# A nanobody against Ureaplasma HPr, swap by swap

Our starting design is a nanobody, modelled against an HPr family phosphocarrier protein from Ureaplasma.

The target sequence: MVRRKYIIKAKVEDFIKCISSLVNQTCDFSSSIKVHANNMKADGKSIINIMALGIVENTAVEFVANGDDEHEAIQRIHEILERYEVI

The starting nanobody: QVQLQESGGGLVQAGGSLRLSCAASGSVTNIDDMDWDRQAPGKQRELVATISEYGSPYYADSVKGRFTISRDNAKNTVYLQMNSLKPEDTAVYYCNADIRIGRGLYQSYWGQGTQVTVSS

Predicted structure:
């Protein structure tokens, strides 16, 4: 299990653009992915559940990967967040 | 409303053992994962151990082989057996439980913490 924390530095409109790319890539990993924010936890392979977390600018977000490819999954999530400039 | 209450903390000498308990009460249905985190003075909170609703445990590398997480789903209680304690294990230990509020969506609750102090 690997955990990584971020503060979202983008407006919600820009973070929403990131979510579909994030989920498309997390679905390629065998690891379970969870997203923690606002005292809630969502399946990181579900766009609808991630949107339900209510992530906005300056929200603290934690990604948790658990499985055989957990390190690769966390690294890919980091790269996507950087590419969309949401962190 | 869900409340988590930790117990079992205290002062122990290095090499000793403690058993932490955390009971969930209130509107407790559909508990998913239960966790133990800890926070030492001047450090960020870190995961110690987690256990799934099916009893599958996970441990941080720093505690593997020394700590054992378990749960009693009938009592909505999670336990942390801490053996071979080191001064580095000194921290406030926090219980967390995730309550399922939808398919793939959970509300997290935290306890107030229990102090563990390991003297040399």
């Amino acid at each position: 299990m690997v955990r990584r924390k971020y503060i979202i530095k983008a407006k919600v409109e820009d973070f929403i653009k990131c979510i579909s790319s994030l989920v498309n890539q997390t679905c390629d990993f065998s690891s379970s992915i969870k997203v923690h924010a606002n005292n809630m936890k969502a399946d990181g392979k579900s766009i609808i559940n991630i949107m339900a977390l209510g992530i906005v600018e300056n929200t603290a977000v934690e990604f948790v990967a658990n499985g055989d490819d957990e390190h690769e999954a966390i690294q890919r999530i980091h790269e996507i967040l950087e590419r969309y400039e949401v962190i | 409303q869900v409340q988590l209450q930790e117990s079992g903390g205290g002062l122990v000498q290095a090499g000793g053992s403690l058993r932490l308990s955390c009971a969930a009460s209130g509107s407790v249905t559909n508990i998913d994962d239960m966790d133990w985190d800890r926070q030492a003075p001047g450090k960020q909170r870190e995961l110690v151990a987690t256990i799934s609703e099916y009893g599958s445990p996970y441990y941080a590398d720093s505690v593997k082989g020394r700590f054992t997480i378990s749960r009693d789903n009938a009592k909505n209680t999670v336990y942390l057996q801490m053996n071979s304690l080191k001064p580095e294990d000194t921290a406030v230990y926090y219980c967390n439980a995730d309550i399922r509020i939808g398919r793939g969506l959970y509300q997290s609750y935290w306890g107030q913490g229990t102090q563990v102090t390991v003297s040399s």

Numbering runs sequentially along each chain, without an antibody numbering scheme. Every structure we look at is computed, and every effect comes from a prediction's rating of the interface, with nothing measured.

The binder's CDR3 lies along a target strand, with Gly104, Tyr106 and Ser108 pairing backbone to backbone with the target's Asp43, Lys41 and Asn39. Binder Leu105 rests on target Ala42 and Ala52, and binder Asp98 forms a salt bridge with Lys41. Nearby, the binder's CDR2 and framework meet the target's Met1, Arg3 and Asn66.

Each step makes one swap in the binder and compares it with the reference, our best design so far.

## S108A

We begin in CDR3 with S108A, and computed binding goes down. The binder's serine packs against target Asn39 as well as pairing with its backbone. Alanine keeps the backbone hydrogen bond but loses the packing, which suggests that the hydroxyl helps the fit. The starting design remains the reference.

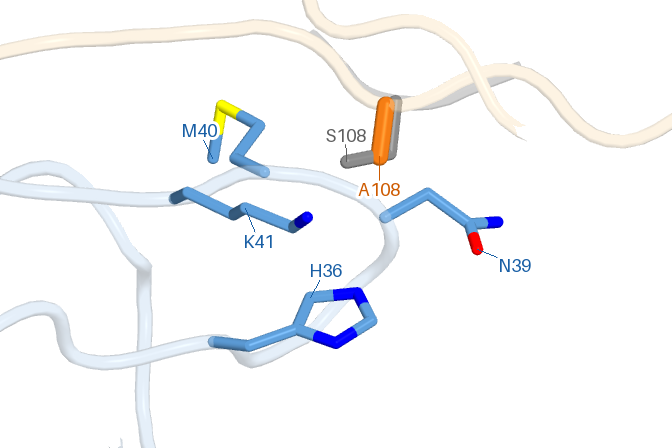
S108A beside target Asn39, Met40 and Lys41, with the old side chain gray, the new one orange and target residues blue. Here and below, any dashes link polar atoms that lie close in one sampled model; the text counts only contacts that most of the models share.

## S108Y

At the same position, S108Y is also disfavored by the calculation. The model finds no reliable placement for this variant, so we cannot say what replaces the contacts with target Asn39. The ring may simply be too large, and we keep serine.

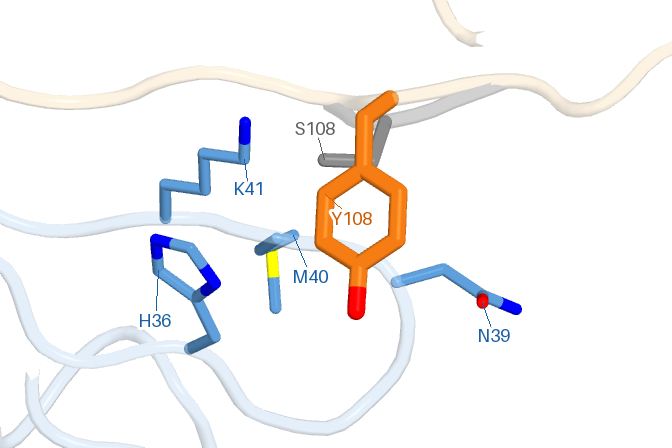
S108Y with target His36, Asn39, Met40 and Lys41.

## D98Q

D98Q, still in CDR3, gives a poorer predicted binder. Glutamine packs against target Lys41 as aspartate does, but a hydrogen bond replaces the salt bridge. The lost charge or the longer side chain could be responsible, and this swap cannot separate them. Aspartate stays.

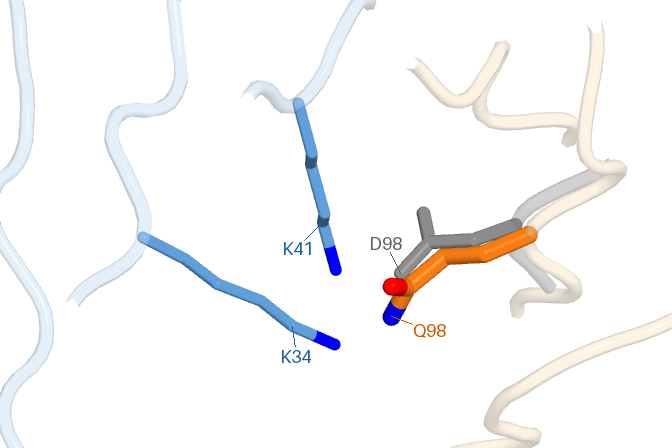
D98Q with target Lys34 and Lys41.

## Y58S

Moving to CDR2, we try Y58S, and computed binding goes up. Tyrosine lies against target Met1 and Asn66 and hydrogen bonds to both. Serine keeps just the bond to Asn66, but the binder's framework gains: Leu47 now packs against target Met1 and Val64, and the backbone of Arg45 bonds to target Arg3. Removing the ring seems to let the framework settle closer. This becomes the reference.

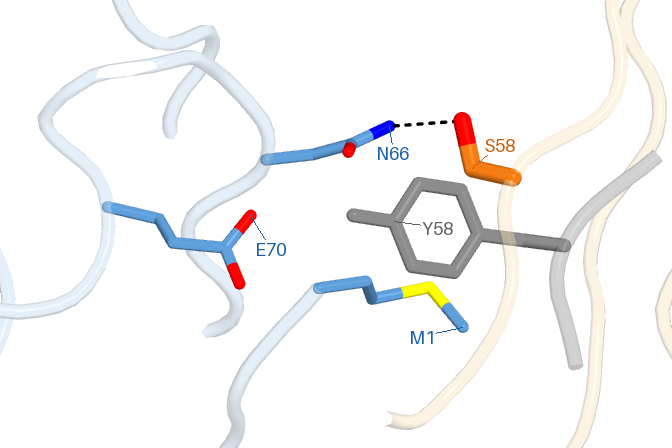
Y58S with target Met1, Asn66 and Glu70.

## Y106F

Back in CDR3, Y106F makes a poorer predicted binder. Both rings pack against target Lys41, and both residues pair with its backbone. Only the hydroxyl is gone, and the contacts do not explain the drop. We keep tyrosine.

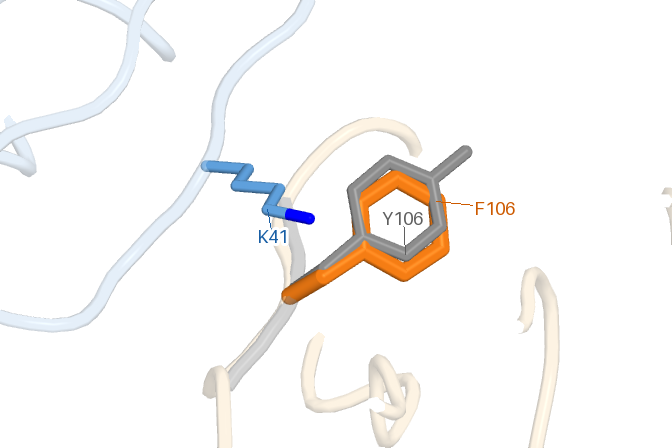
Y106F with target Lys41.

## Q107R

With Q107R next door, computed binding is about unchanged. Glutamine hydrogen bonds to the backbone of target Asn39, whereas arginine only grazes Asn39 and Met40. That bond appears dispensable, but the reference stays as it is.

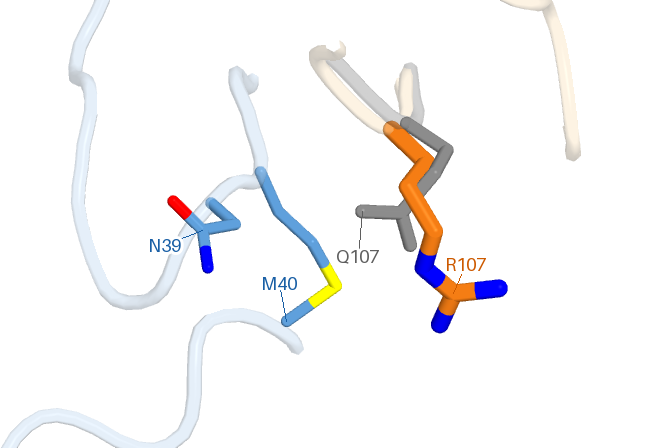
Q107R with target Asn39 and Met40.

## S58R

The calculation strongly disfavors S58R. Arginine keeps the hydrogen bond to target Asn66 and adds a salt bridge to Glu70, while binder Asp35 gains one with target Arg3. But the binder loses the Arg45 bond to Arg3, the Leu47 packing on Val64 and the Tyr59 backbone bond to Met1. Bulk here probably disturbs the framework's fit, and new charge pairs do not make up for it. Serine stays.

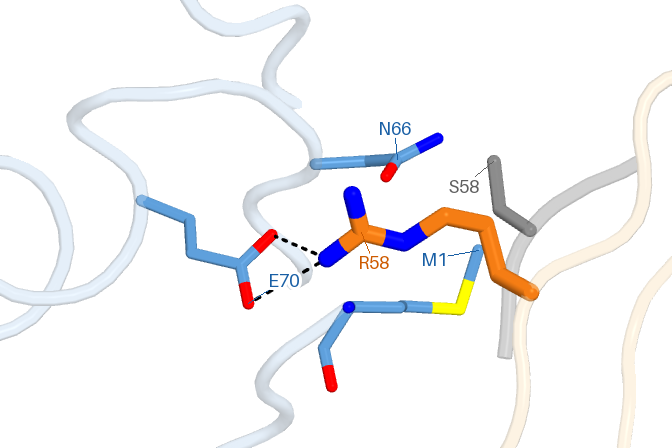
S58R with target Met1, Asn66 and Glu70.

## T50P

T50P, also in CDR2, sends computed binding sharply down. Proline still touches target Met1, as threonine does. The losses lie elsewhere: binder Asp35 lets go of target Lys41, Arg45 of Arg3, and Leu47 of Val64. Proline has a constrained backbone and no amide hydrogen, so it may distort the strand it sits in. We leave it behind.

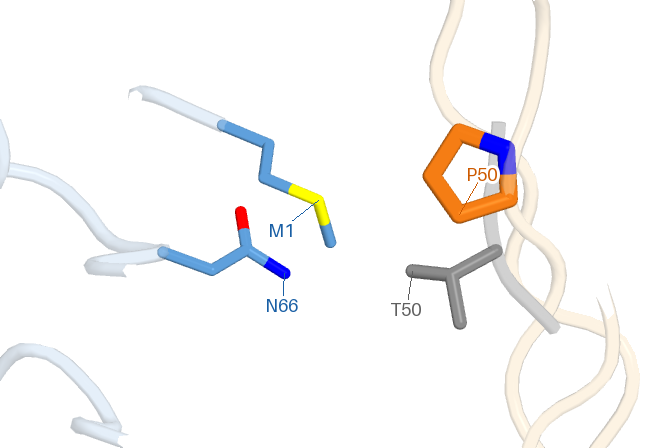
T50P with target Met1 and Asn66.

## G102I

G102I, in CDR3, yields a better predicted binder. Glycine has no lasting target contact, isoleucine only brushes target Asn49, and the salt bridge from binder Asp37 to target Arg3 disappears. These contacts do not account for the gain, though replacing a flexible glycine might steady the loop. We carry Ile102 forward.

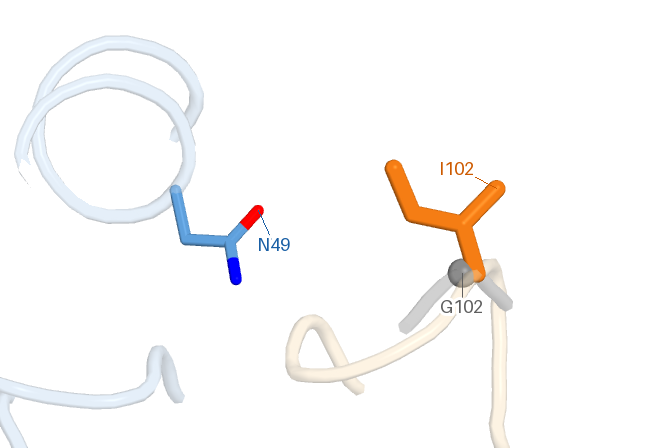
G102I with target Asn49.

## D35K

Reversing a CDR1 charge with D35K lowers computed binding. Aspartate forms a salt bridge with target Lys41, while lysine finds no steady partner, and the pose shifts. Binder Asp32 and Asp33 now pair with Lys41, but Asp33 leaves target Lys34, Arg45 leaves Arg3, and Leu47 leaves Met1. Repulsion between the binder's new lysine and Lys41 is a plausible cause. Asp35 stays.

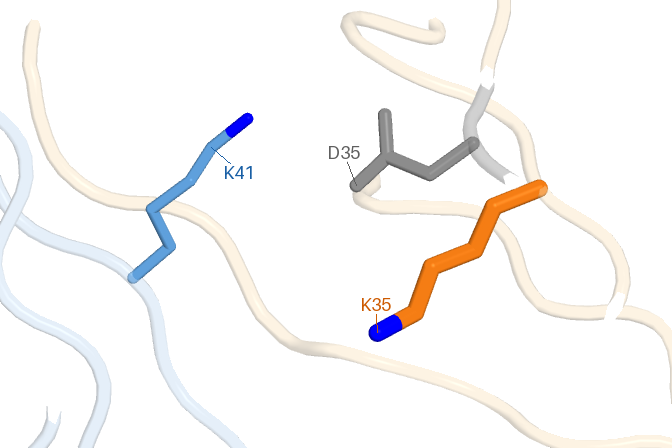
D35K with target Lys41.

## Y59F

Y59F, in CDR2, is favored by the calculation. Tyrosine pairs with the backbone of target Met1, whereas phenylalanine makes only glancing contact in this model. Meanwhile, binder Asp37 recovers its salt bridge with target Arg3. A small adjustment in seating may be what helps, and this is our new reference.

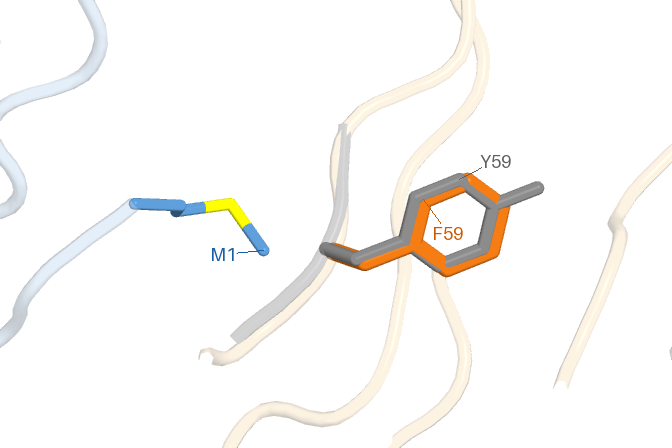
Y59F with target Met1.

## F59I

Taking that position further with F59I gives a much poorer predicted binder. The light contact with target Met1 vanishes, binder Leu47 comes off target Val64, and binder Ser58 loses its bond to Asn66. Binder Asp61 does move away from the like-charged target Glu70, but that is not enough. The aromatic ring may support this face of the binder in a way that branched isoleucine cannot. We keep phenylalanine.

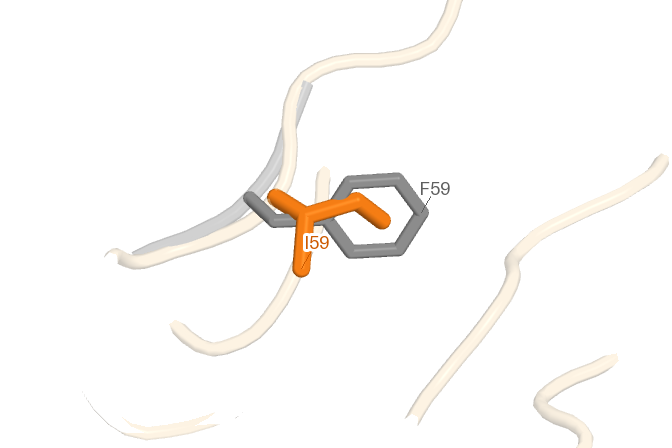
F59I, with the old binder laid onto the new pose and no target residue close enough to draw.

## T50V

T50V leaves computed binding essentially level. Valine has nearly the shape of threonine and packs against target Met1 likewise, and binder Ser58 now touches Met1 too. Set beside proline, this suggests that shape and backbone geometry matter more here than the hydroxyl. The reference keeps threonine.

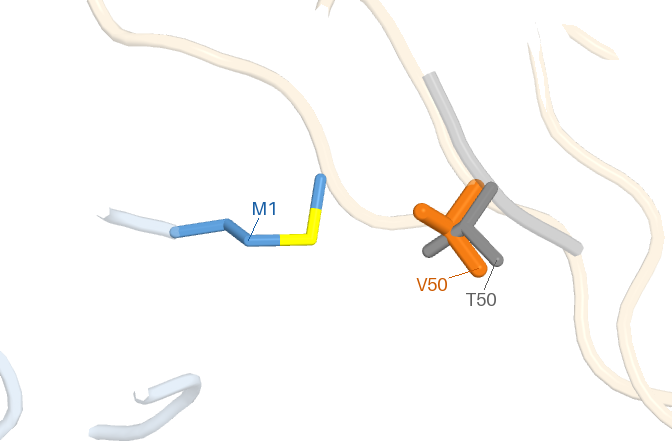
T50V with target Met1.

## Y106F

We return to Y106F, now with Ile102 and Phe59 in place, and the calculation is about indifferent. The packing and backbone pairing with target Lys41 again survive. The earlier penalty may depend on the surrounding design, or reflect variation between predictions. Tyrosine stays.

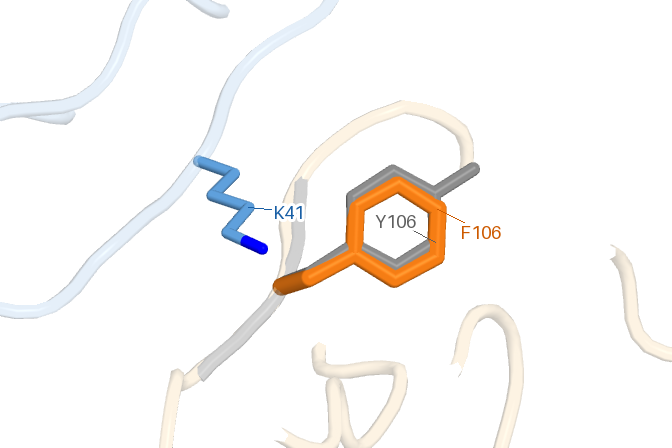
Y106F in the current reference, with target Lys41.

## L105Y

With L105Y in CDR3, computed binding falls steeply. Leucine sits between Ala42 on the target's strand and Ala52 on its helix. Tyrosine gives up Ala42, packs against Met40, Ala52 and Leu53, and hydrogen bonds to the Ala52 backbone, while binder Gln107 also picks up Met40. Despite the added contacts, the ring probably fits this small hydrophobic site less well. We keep leucine.

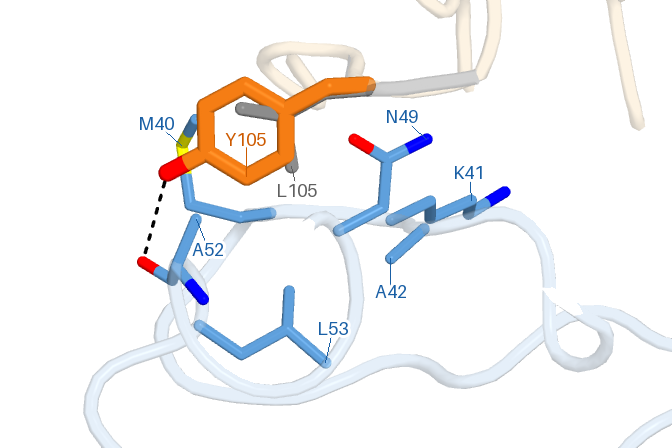
L105Y with target Met40, Lys41, Ala42, Asn49, Ala52 and Leu53.

## S58Y

S58Y restores the original residue and makes a far poorer predicted binder. Tyrosine packs against target Met1 and bonds to its backbone, but the bond to Asn66 goes. Binder Leu47 trades target Val64 for Arg3, and binder Ser108 gains packing on Asn39, while both Asp37 and Arg45 lose their hold on Arg3. As with arginine, a large side chain seems to unseat the framework. Serine stays.

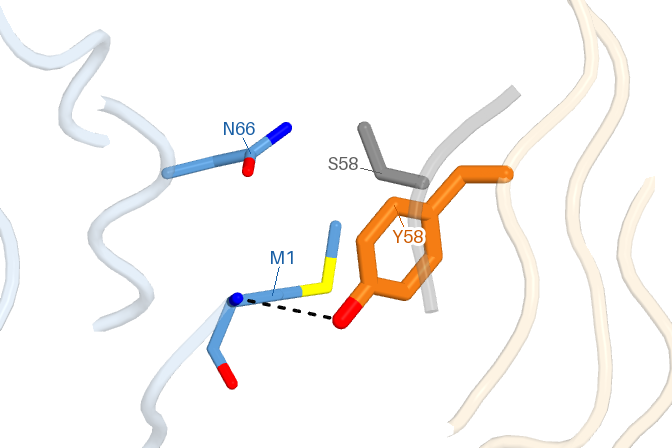
S58Y with target Met1 and Asn66.

## E53Y

E53Y, in CDR2, makes no appreciable difference to computed binding. Neither glutamate nor tyrosine holds a contact with the target, which probably explains why so different a side chain is tolerated. The reference is unchanged.

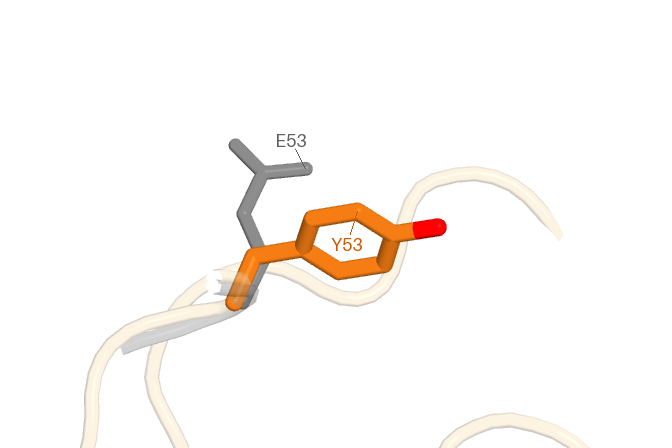
E53Y, with no target residue close enough to draw.

## D98S

With D98S, computed binding rises. Serine exchanges aspartate's salt bridge and packing for a hydrogen bond to target Lys41. Elsewhere, binder Leu47 gains packing on target Arg3, Ser58 on Met1, and Ser108 on Asn39. Glutamine also removes the charge yet fares worse, so small size may be the advantage, although the two swaps are made in different references. Ser98 is carried forward.

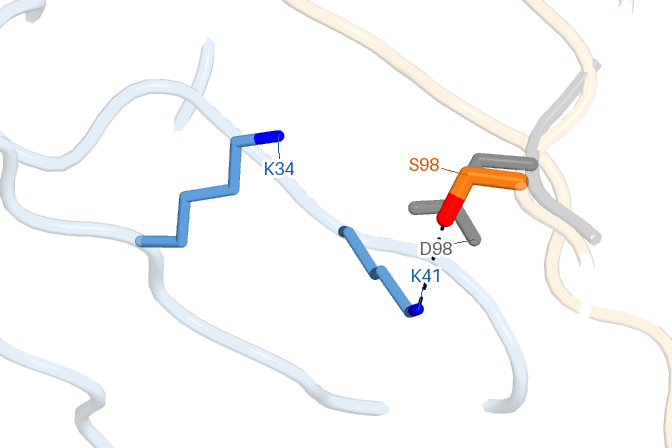
D98S with target Lys34 and Lys41.

## Y58S+Y59F+D98S+G102I

That brings us to the best design overall, which carries these four swaps and is a far better predicted binder than the start.

Its sequence: QVQLQESGGGLVQAGGSLRLSCAASGSVTNIDDMDWDRQAPGKQRELVATISEYGSPSFADSVKGRFTISRDNAKNTVYLQMNSLKPEDTAVYYCNASIRIIRGLYQSYWGQGTQVTVSS

The model is confident in this interface. Binder Phe59 pairs here with the backbone of target Met1, and binder Asp61 still sits near the like-charged target Glu70.

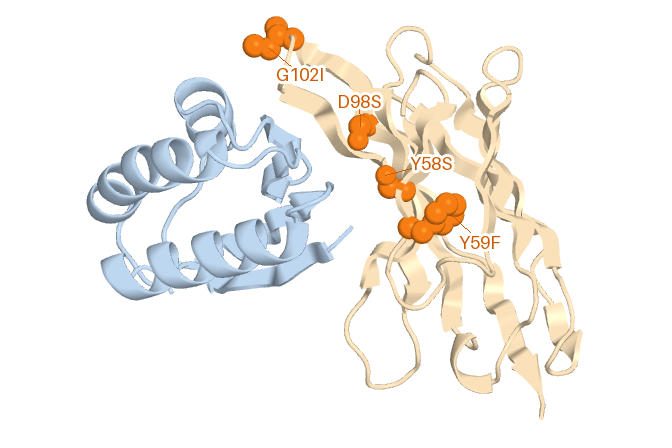
The final complex, with the target pale blue, the binder pale orange and side chains that differ from the start as orange spheres.

## What this target wants from a binder

The predictions favor a CDR3 that pairs its backbone with the target's Asn39, Lys41 and Asp43 and reaches Asn49. Along it, they prefer leucine to tyrosine at binder position 105, against target Ala42 and Ala52, and serine to alanine or tyrosine at 108. Both aromatics tried at 106 lie against Lys41, with tyrosine the safer choice. Isoleucine is preferred to glycine at 102, for reasons that remain unclear.

The target's positive residues are met by binder aspartates: Asp32 and Asp33 at Lys34, Asp35 at Lys41, and Asp37 at Arg3. Lys41 also hydrogen bonds to binder Asn96 and Ser98, and at 98 the small neutral serine is favored over another acid.

Around the target's Met1, Arg3, Val64 and Asn66, the calculation favors room for the binder's Arg45 and Leu47 to settle in. That goes with serine at 58, phenylalanine at 59, and threonine or valine at 50. Positions 53 and 107 tolerate the swaps tried.

What the predictions warn against most is bulk at 58 or 105, proline at 50 and isoleucine at 59, followed by a positive charge at 35. Extra contacts from one side chain do not ensure better computed binding, so judge each swap by how the whole binder sits.